Scientist: Let's start with the surface. The target is a Peptidase C39 domain-containing protein from Nocardioides, and the binder is a small helical protein that covers a largely greasy patch: Phe66, Leu68, Pro69, Trp70 and Pro71 in a loop, Leu74 and Trp79 on helices, and Pro97, Leu129, Pro130, Trp179 and Phe180 on strands. Arg94 and Arg96 add positive charge at one side.
Target sequence: MPERPWLGWPHRQPDQRSCGAACLVLATMRTDPSYDARLRGDPGLWPAEVQRTHREVTRLRDAGRFALPWPRLLGTPPWAVARRLGHRPGGRWRTRPLRVGRRPFAFDALLVLARHDVPLPVYVGSVLLPRHVVLVVGITGASEDELLVWDPARGGTLTVTRAAFDAGRLPFGRWRTPWFVVLPAGLAG
Starting binder: SIKEFVKGFDEEDYELVKLLVIILKNLYKLAKASGKTSKEDIAEIKRIYKLQKKVAKEAEKKFNQ

Predicted complex (target, then binder):
């Protein structure tokens, strides 16, 4: 299968609560060539598409009839993001909590999956709260332990090193602490 | 029901719900202290926090037996 190299995306989330939805739209662009072509061919569709996706995922229920509620102030529920990514037949995704001891393992999983062009949402925030969502879109190279990460607040891509991730010194402004990774089931455990 | 919801949890699901209780506690405290959070939003946070505590307590029965 041909590789789909990261081509960048310069457009920002349309509002403060849509970062998770923005990451989902971009993840879909990474995995669906016709969807990617449609949005790249008409970028004016982006804000409405992100807002539509946000409304859809905030209505989703994890595992059917009962789902944990999530306060509006914290944006998109991590399990709704996982469920949306697993919408395809045979795919299941999970939200993995990050504790300091789990950060090196999580970074390893992100590297492996990112090498295979799997787009991976990561929740980041303050030391007290998850406040933002970013998307792993690739790696920098085989000789470096670094991730390419798209930040919907900037409409831009940053490099995240293992050292920064392990230490909780992420480069997303105030949002320096990793909180959750959203991964395909069975690969991180 | 909460009991049915937690029935399929593995250890990582249990770790997740314990962390969610901490997050919701922190959010509730910060929202009350801020003066900028509406009474409606504070009530929503409190309701979710109480529910998350019930889920974590039910899961604890499974993982600490």
């Amino acid at each position: 299968m041909p590789e789909r190299p990261w081509l960048g995306w310069p457009h920002r989330q349309p509002d403060q609560r849509s970062c998770g939805a923005a990451c989902l739209v971009l993840a879909t662009m990474r995995t669906d060539p016709s969807y990617d072509a449609r949005l790249r061919g008409d970028p004016g569709l982006w804000p409405a598409e992100v807002q539509r996706t946000h409304r859809e995922v905030t209505r989703l229920r994890d595992a059917g009839r009962f789902a944990l509620p999530w306060p509006r102030l914290l944006g998109t529920p991590p399990w709704a993001v996982a469920r949306r990514l697993g919408h395809r037949p045979g795919g299941r995704w999970r939200t993995r909590p990050l504790r300091v001891g789990r950060r090196p393992f999580a970074f390893d999983a992100l590297l492996v999956l990112a090498r295979h062009d799997v787009p991976l949402p990561v929740y980041v925030g303050s030391v007290l709260l998850p406040r933002h969502v970013v998307l792993v879109v690739g790696i920098t190279g085989a000789s470096e332990d670094e991730l390419l990460v798209w930040d919907p607040a900037r409409g831009g891509t940053l490099t995240v090193t293992r050292a920064a991730f392990d230490a909780g010194r992420l480069p997303f402004g105030r949002w320096r602490t990793p909180w959750f990774v959203v991964l395909p089931a069975g690969l991180a455990g | 029901s909460i009991k049915e919801f937690v029935k399929g949890f593995d250890e990582e699901d249990y770790e997740l719900v314990k962390l969610l209780v901490i997050i919701l506690k922190n959010l509730y405290k910060l929202a009350k202290a801020s003066g900028k959070t509406s009474k409606e939003d504070i009530a929503e946070i409190k309701r979710i926090y109480k529910l998350q505590k019930k889920v974590a307590k039910e899961a604890e029965k499974k993982f600490n037996q």

Colleague: Helices 2 and 3 of the binder do most of the covering. Everything here is computed: a structure prediction model's interface score, not a laboratory assay, sorts the outcomes. Most steps combine mutations, so credit is usually shared.

Scientist: The first step makes Leu19Ser and Leu20Asn, both on helix 2. Leu19 touches the target's Pro97, Trp179 and Phe180; Leu20 touches Trp79 and Phe180.

Colleague: The modelled interface improves, and this double mutant becomes the parent. Ser19 keeps only Pro97, while Asn20 keeps Trp79 and gains Trp70. Binder residues Phe9, Asp13 and Leu16 now reach the target's Phe66, which may help offset the lost greasy contact.

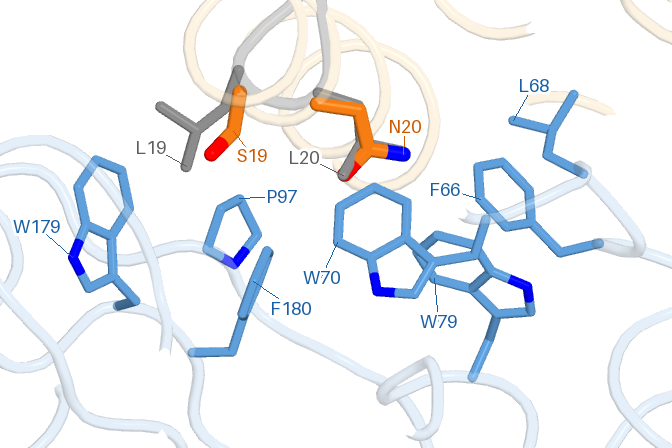
Leu19Ser and Leu20Asn, with the old side chains in gray, the new ones in orange and target residues including Trp70, Trp79, Pro97 and Phe180 in blue. Dashes in these pictures mark polar contacts in a single prediction; the description keeps to bonds found in a majority of the models.

Scientist: Next come Tyr14Trp on helix 2 and Leu51Phe on helix 3. What happens with two larger aromatics?

Colleague: The prediction barely moves, so the parent stays. Residue 14 has no steady target contact before or after, and Phe51 rests on Pro69 just as Leu51 does. That unchanged picture probably explains the flat result.

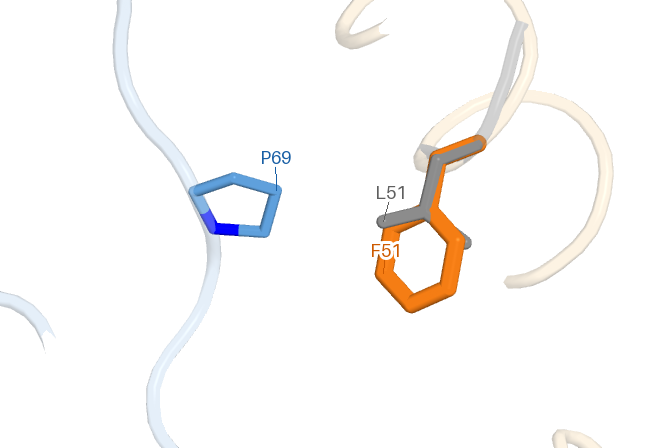
Leu51Phe beside the target's Pro69.

Scientist: This step has four mutations: Asp13Asn and Glu15Lys on helix 2, Ile48Pro and Gln52Leu on helix 3. In the parent, Asp13 and Glu15 form salt bridges with Arg94 and Arg99, Ile48 covers Pro69, Trp70 and Pro71, and Gln52 touches Leu68 and hydrogen-bonds to Pro69's backbone.

Colleague: It ranks far lower, and the parent stands. The model no longer places the binder with confidence, so no new contacts can be read. Proline tends to break helices, which may contribute, but the four changes can't be separated.

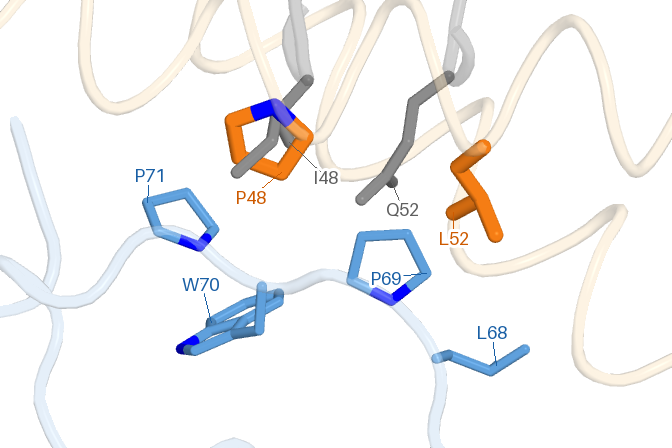
Ile48Pro and Gln52Leu near the target's Leu68, Pro69, Trp70 and Pro71.

Scientist: Now Phe5Tyr on helix 1, Asn26Lys and Leu27Phe on helix 2, and Glu44Thr on helix 3. Phe5 sits on Phe66 and Leu68, Asn26 hydrogen-bonds to Leu128's backbone, Leu27 fills a space between Pro71, Leu74 and Leu129, and Glu44 only grazes the target.

Colleague: The predicted effect is strongly negative; the parent is kept. Again the binding pose is lost from the prediction, so there are no contacts to explain which mutation matters.

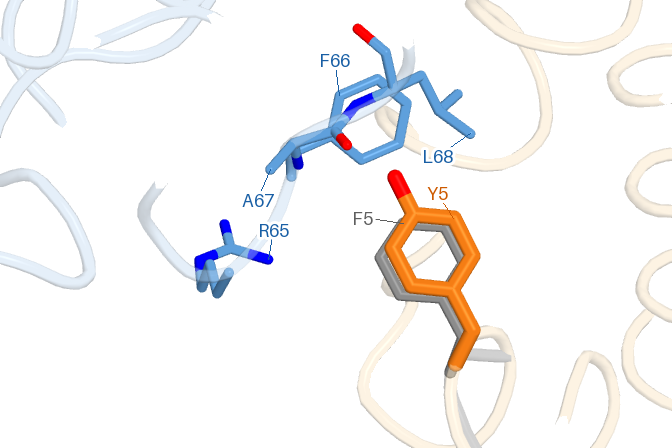
Phe5Tyr, laid onto the earlier design's pose, near the target's Arg65, Phe66, Ala67 and Leu68.

Scientist: Position 5 again, as Phe5Trp, with Glu12Asp on helix 2 and Glu44Met and Gln52Val on helix 3. Glu12 bridges Arg94 and Arg96.

Colleague: This one falls far behind in the prediction, so nothing carries forward. Trp5 keeps Phe66 but loses Leu68, and Asp12 only brushes the two arginines. Met44 gains Pro71; Val52 holds Pro69 but loses Leu68 and the hydrogen bond. Asp's shorter side chain and Val's lack of polarity plausibly weaken those two sites.

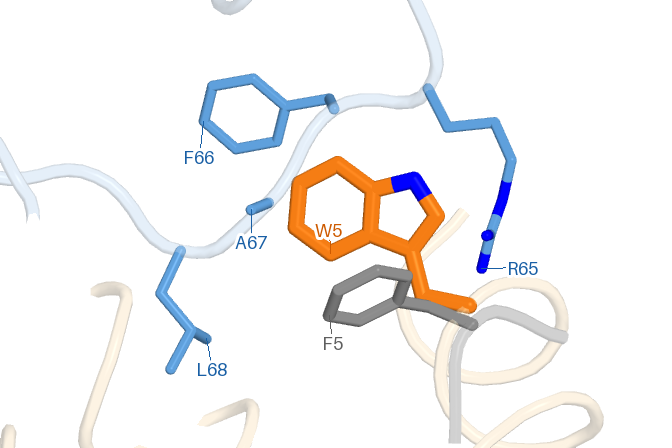
Phe5Trp near the target's Arg65, Phe66, Ala67 and Leu68.

Scientist: The next set is Leu16Ile, Val17Arg and Asn20Asp on helix 2, with Gln52Val on helix 3. Leu16 is central, touching Phe66, Trp79, Thr95, Pro97 and Phe180.

Colleague: The modelled interface deteriorates badly, and the parent remains. Ile16 retains only Thr95 and Pro97. Arg17 gains Leu68 and Trp79, but Asp20 merely skims the tryptophans that Asn20 rests on, and Val52 loses its hydrogen bond. The reshaped side chain at 16 may fit less well.

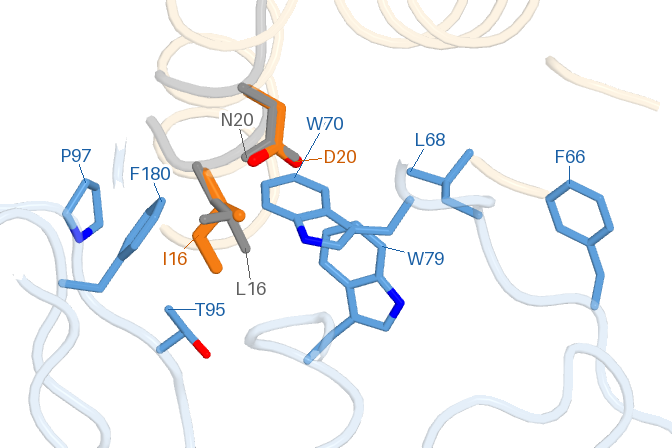
Leu16Ile and Asn20Asp among target residues including Phe66, Trp70, Trp79, Pro97 and Phe180.

Scientist: Then Phe5Leu on helix 1, Phe9Leu in the loop after it, Leu27Lys on helix 2 and Glu44Tyr on helix 3.

Colleague: It ranks lower, so the parent holds. Leu5 loses Leu68, and Leu9 loses Phe66. Lys27 gives up Pro71 and Leu74, keeps Leu129 and picks up Leu73. Tyr44 still makes only marginal contact. A charge at 27 probably suits those greasy neighbors poorly.

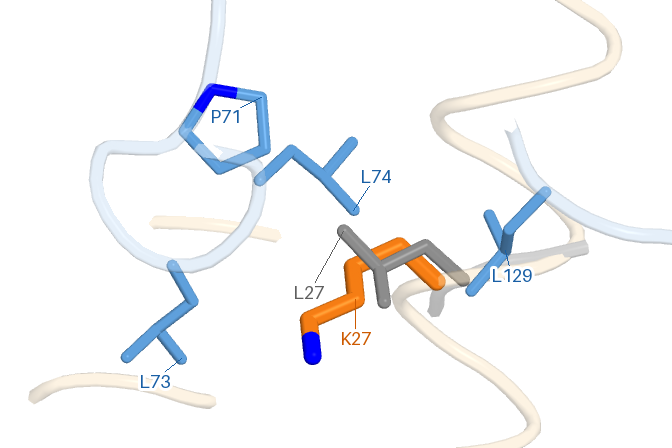
Leu27Lys near the target's Pro71, Leu73, Leu74 and Leu129.

Scientist: Here the mutations are Gly8Glu in the loop, and Ile23Met, Leu24Glu and Leu27Phe on helix 2. Ile23 touches Trp70, Pro130, Trp179 and Phe180; Leu24 touches Trp70 and Pro71.

Colleague: The predicted effect is negative, and large; the parent is unchanged. Glu8 does gain a salt bridge with Arg65, and Phe27 adds Leu73 to its contacts. But Met23 trades Phe180 for Leu74, and Glu24 loses Trp70. Placing a charge at 24, against nonpolar surface, is a likely cost.

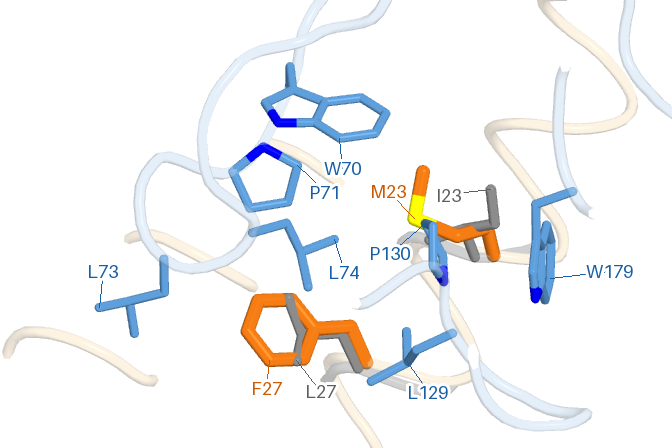
Ile23Met and Leu27Phe near target residues including Trp70, Pro71, Leu74, Leu129 and Trp179.

Scientist: This step pairs Ser19Gln and Leu27Ala on helix 2 with Ile48Val and Gln52His on helix 3.

Colleague: No real change is predicted, so the parent stays. Gln19 adds Arg99, Trp179 and a hydrogen bond to Trp179's backbone. His52 keeps Gln52's contacts and adds Trp70 and Trp79, while Val48 matches Ile48. Ala27 keeps only Leu74, so gains and losses may balance.

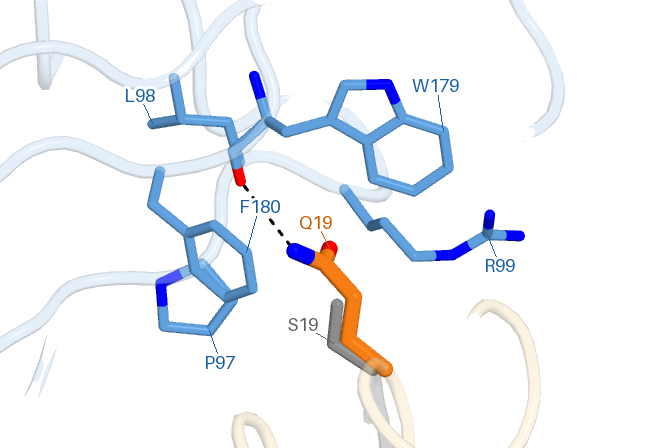
Ser19Gln near the target's Pro97, Leu98, Arg99, Trp179 and Phe180.

Scientist: Now Asp10Val in the loop, Leu16Lys and Leu30Val on helix 2, and Asp41Val on helix 3. Asp10 bridges Arg94, and Leu30 covers Leu128 and Leu129.

Colleague: It comes out far behind, and the parent is retained. Val10 loses the salt bridge and touches nothing steadily. Lys16 keeps Trp79 and gains Leu68, but loses Phe66, Thr95, Pro97 and Phe180. Val30 makes only light contact, and residue 41 is marginal either way. Lysine's charge is a plausible misfit at 16.

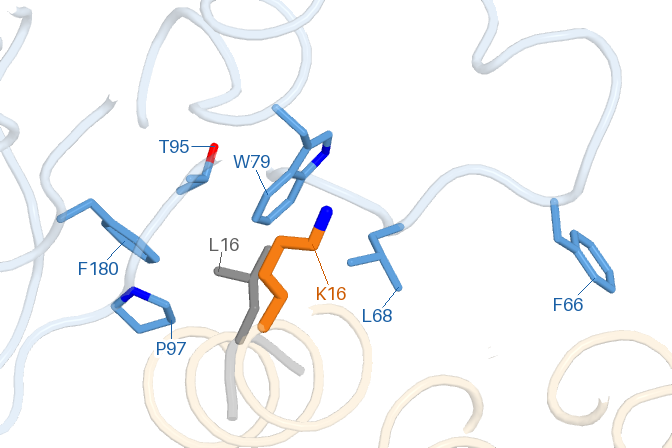
Leu16Lys among the target's Phe66, Leu68, Trp79, Thr95, Pro97 and Phe180.

Scientist: Four more together: Glu12Gln, Asp13Pro and Asn20Leu on helix 2, and Leu51Lys on helix 3.

Colleague: The modelled interface is much worse, leaving the parent in place. The whole pose shifts. Gln12 keeps a hydrogen bond to Arg96 but no salt bridge, Pro13 loses Phe66 and Arg94, and Lys51 loses Pro69. Leu20 actually gains Leu68 and Pro69. Less negative charge facing the arginines may be part of the problem.

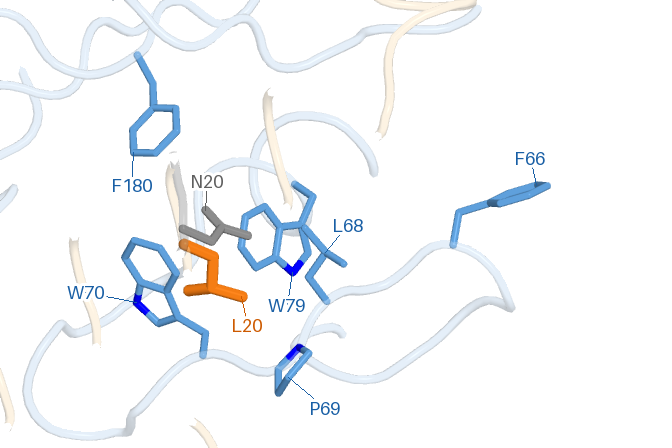
Asn20Leu near the target's Phe66, Leu68, Pro69, Trp70, Trp79 and Phe180.

Scientist: A smaller step: Ile23Val and Leu24Met, neighbors on helix 2.

Colleague: It ranks below the parent, which stays. Val23 keeps Pro130 and Trp179 but loses Trp70 and Phe180; Met24 keeps Pro71 and loses Trp70. Valine is smaller than isoleucine, which may explain part of the lost coverage.

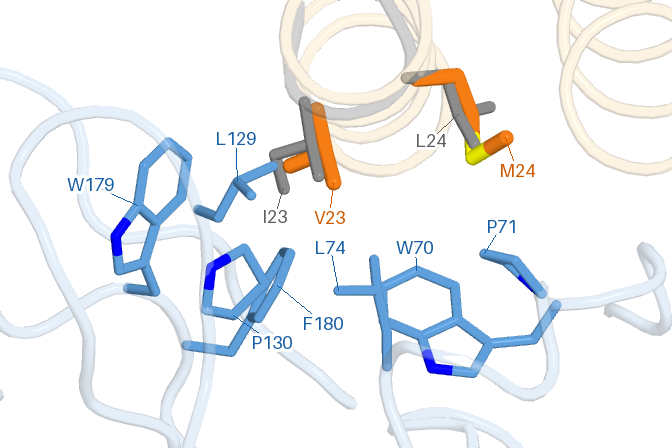
Ile23Val and Leu24Met near target residues including Trp70, Pro71, Pro130, Trp179 and Phe180.

Scientist: Next, Phe5Arg on helix 1 and Ile48Thr on helix 3.

Colleague: The prediction calls it level, so the parent is kept. Arg5 loses Phe66 but keeps Leu68 and hydrogen-bonds to Ala67's backbone. Thr48 keeps Pro69 and Pro71 without Trp70. The new polar contact may compensate for the lost greasy ones.

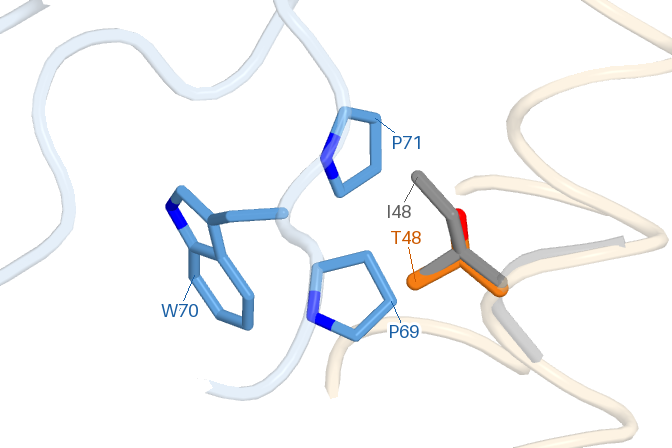
Ile48Thr near the target's Pro69, Trp70 and Pro71.

Scientist: Then Asp13His, Ser19Tyr and Leu27Ala on helix 2, with Ile48Val on helix 3.

Colleague: Again there is no clear shift, and the parent stays. His13 keeps Phe66 but loses the salt bridge with Arg94, and Ala27 keeps only Leu129. Tyr19 adds Arg99, Trp179 and a hydrogen bond to Arg99's backbone; Val48 holds all three of its contacts. Tyrosine's larger surface may offset the losses.

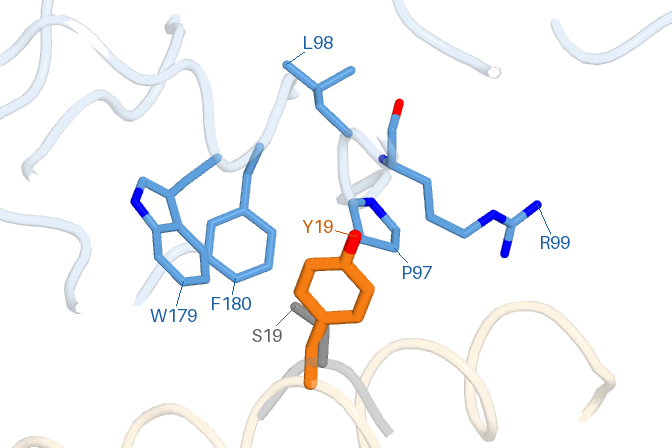
Ser19Tyr near the target's Pro97, Leu98, Arg99, Trp179 and Phe180.

Scientist: Two on helix 2: Glu12Thr and Ile23Asp.

Colleague: The modelled interface deteriorates sharply, and the parent remains. Thr12 still touches Arg94 but loses both salt bridges. Asp23 gains one with Arg99, yet of Ile23's contacts only Trp179 survives. A charged side chain probably fits poorly in that nonpolar site.

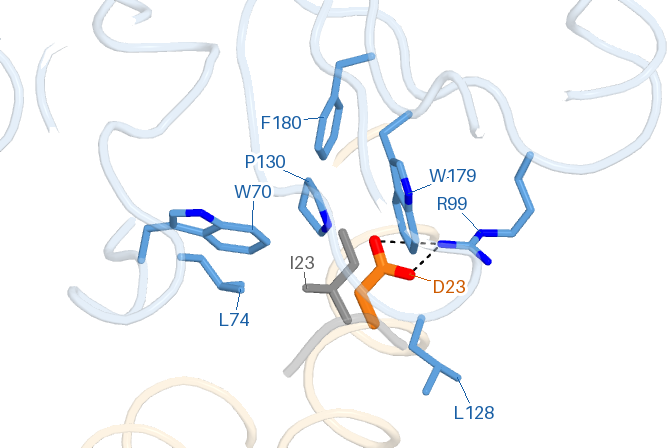
Ile23Asp near target residues including Trp70, Arg99, Pro130, Trp179 and Phe180.

Scientist: This step takes Ile22Phe and Lys29Arg on helix 2, and Gln52His and Ala59Leu on helix 3. Only Gln52 has steady target contact beforehand.

Colleague: It comes out ahead, and all four mutations enter the new parent. Phe22 gains Trp179. His52 keeps Leu68 and the hydrogen bond to Pro69's backbone, and adds Trp70 and Trp79. Residues 29 and 59 still touch nothing steadily. The added aromatic contacts may help, though no variant isolates them.

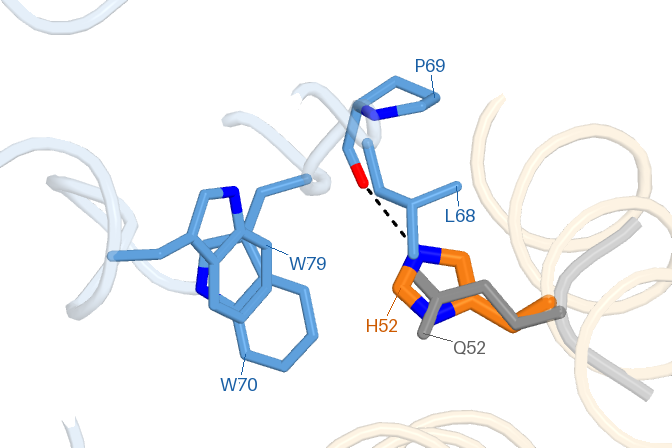
Gln52His near the target's Leu68, Pro69, Trp70 and Trp79.

Scientist: From that parent, Glu15Tyr, Leu16Ile, Phe22Ile and Leu30Phe, all on helix 2.

Colleague: The predicted effect is negative, so the parent holds. Ile22 loses Trp179, and Phe30 loses Leu128 and Leu129. Ile16 regains Trp79 but gives up Pro97 and Phe180, while Tyr15 only grazes Pro97, as Glu15 does. The lost nonpolar contact is a reasonable explanation, shared among the mutations.

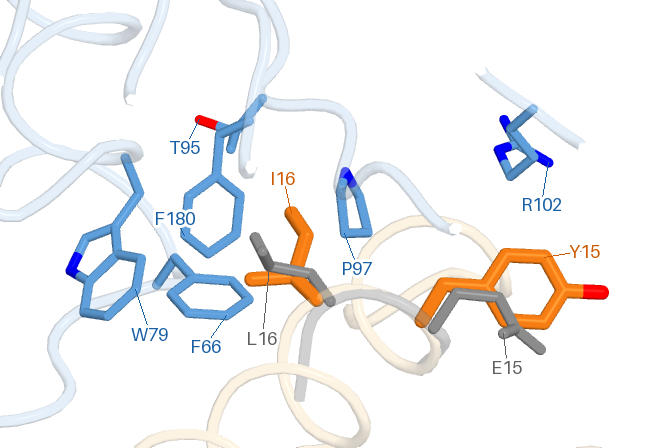
Leu16Ile and Glu15Tyr near the target's Phe66, Trp79, Thr95, Pro97, Arg102 and Phe180.

Scientist: And Asp10Pro in the loop with Ile48Glu on helix 3?

Colleague: It ranks lower, and the parent is unchanged. Pro10 swaps the Arg94 salt bridge for contact with Arg65. Glu48 keeps Pro69 and Pro71 but loses Trp70, which His52 loses too. Losing a negative charge near Arg94 and adding one on a greasy patch both look unfavorable.

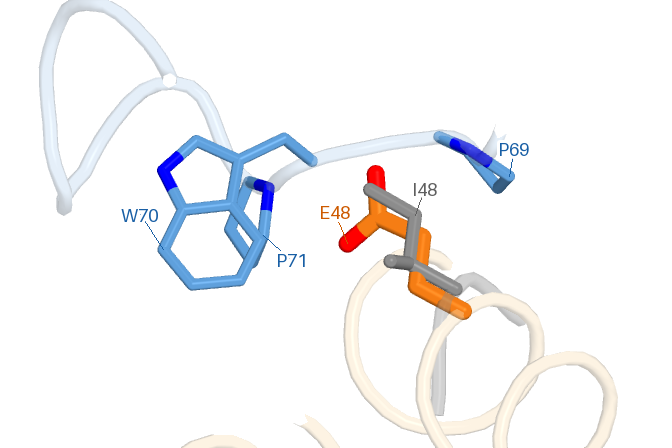
Ile48Glu near the target's Pro69, Trp70 and Pro71.

Scientist: So which design finishes best?

Colleague: The one carrying Leu19Ser, Leu20Asn, Ile22Phe, Lys29Arg, Gln52His and Ala59Leu. It ranks far higher than the start in the prediction; whether it really binds is unknown.
Final binder: SIKEFVKGFDEEDYELVKSNVFILKNLYRLAKASGKTSKEDIAEIKRIYKLHKKVAKELEKKFNQ

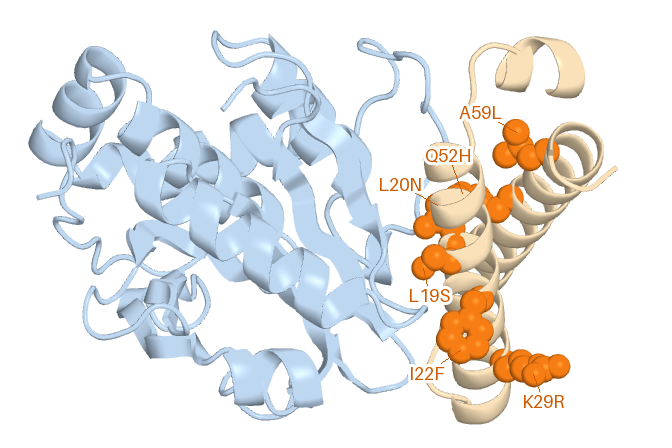
The whole final complex, with the target in pale blue, the binder in pale orange and the side chains that differ from the start as orange spheres.

Scientist: What does this target want from a binder, then?

Colleague: The predictions favor a nonpolar core on helix 2: Leu16, Ile23, Leu24 and Leu30, against the target's prolines, tryptophans, leucines and Phe180. Every replacement tried at these positions sits in a lower-ranked design, though always with company. Position 27 is subtler: Ala appears in two level designs, while Phe and Lys appear only in lower ones.

On helix 3, position 48 accepts Val or Thr in level combinations, but Pro and Glu occur in losing ones. Position 52 favors a side chain that can hydrogen-bond to Pro69's backbone: His appears in a level design and the best one, Val and Leu only in poor ones.

Near Arg94 and Arg96, acidic residues at 10, 12 and 13 look useful, although His13 is tolerated in one mix. Polar residues suit 19, where Ser, Gln and Tyr all hold up, and Asn suits 20. What to avoid, as far as shared evidence allows, is charge within the greasy core, proline within the helices, and loss of the acidic side chains facing the arginines.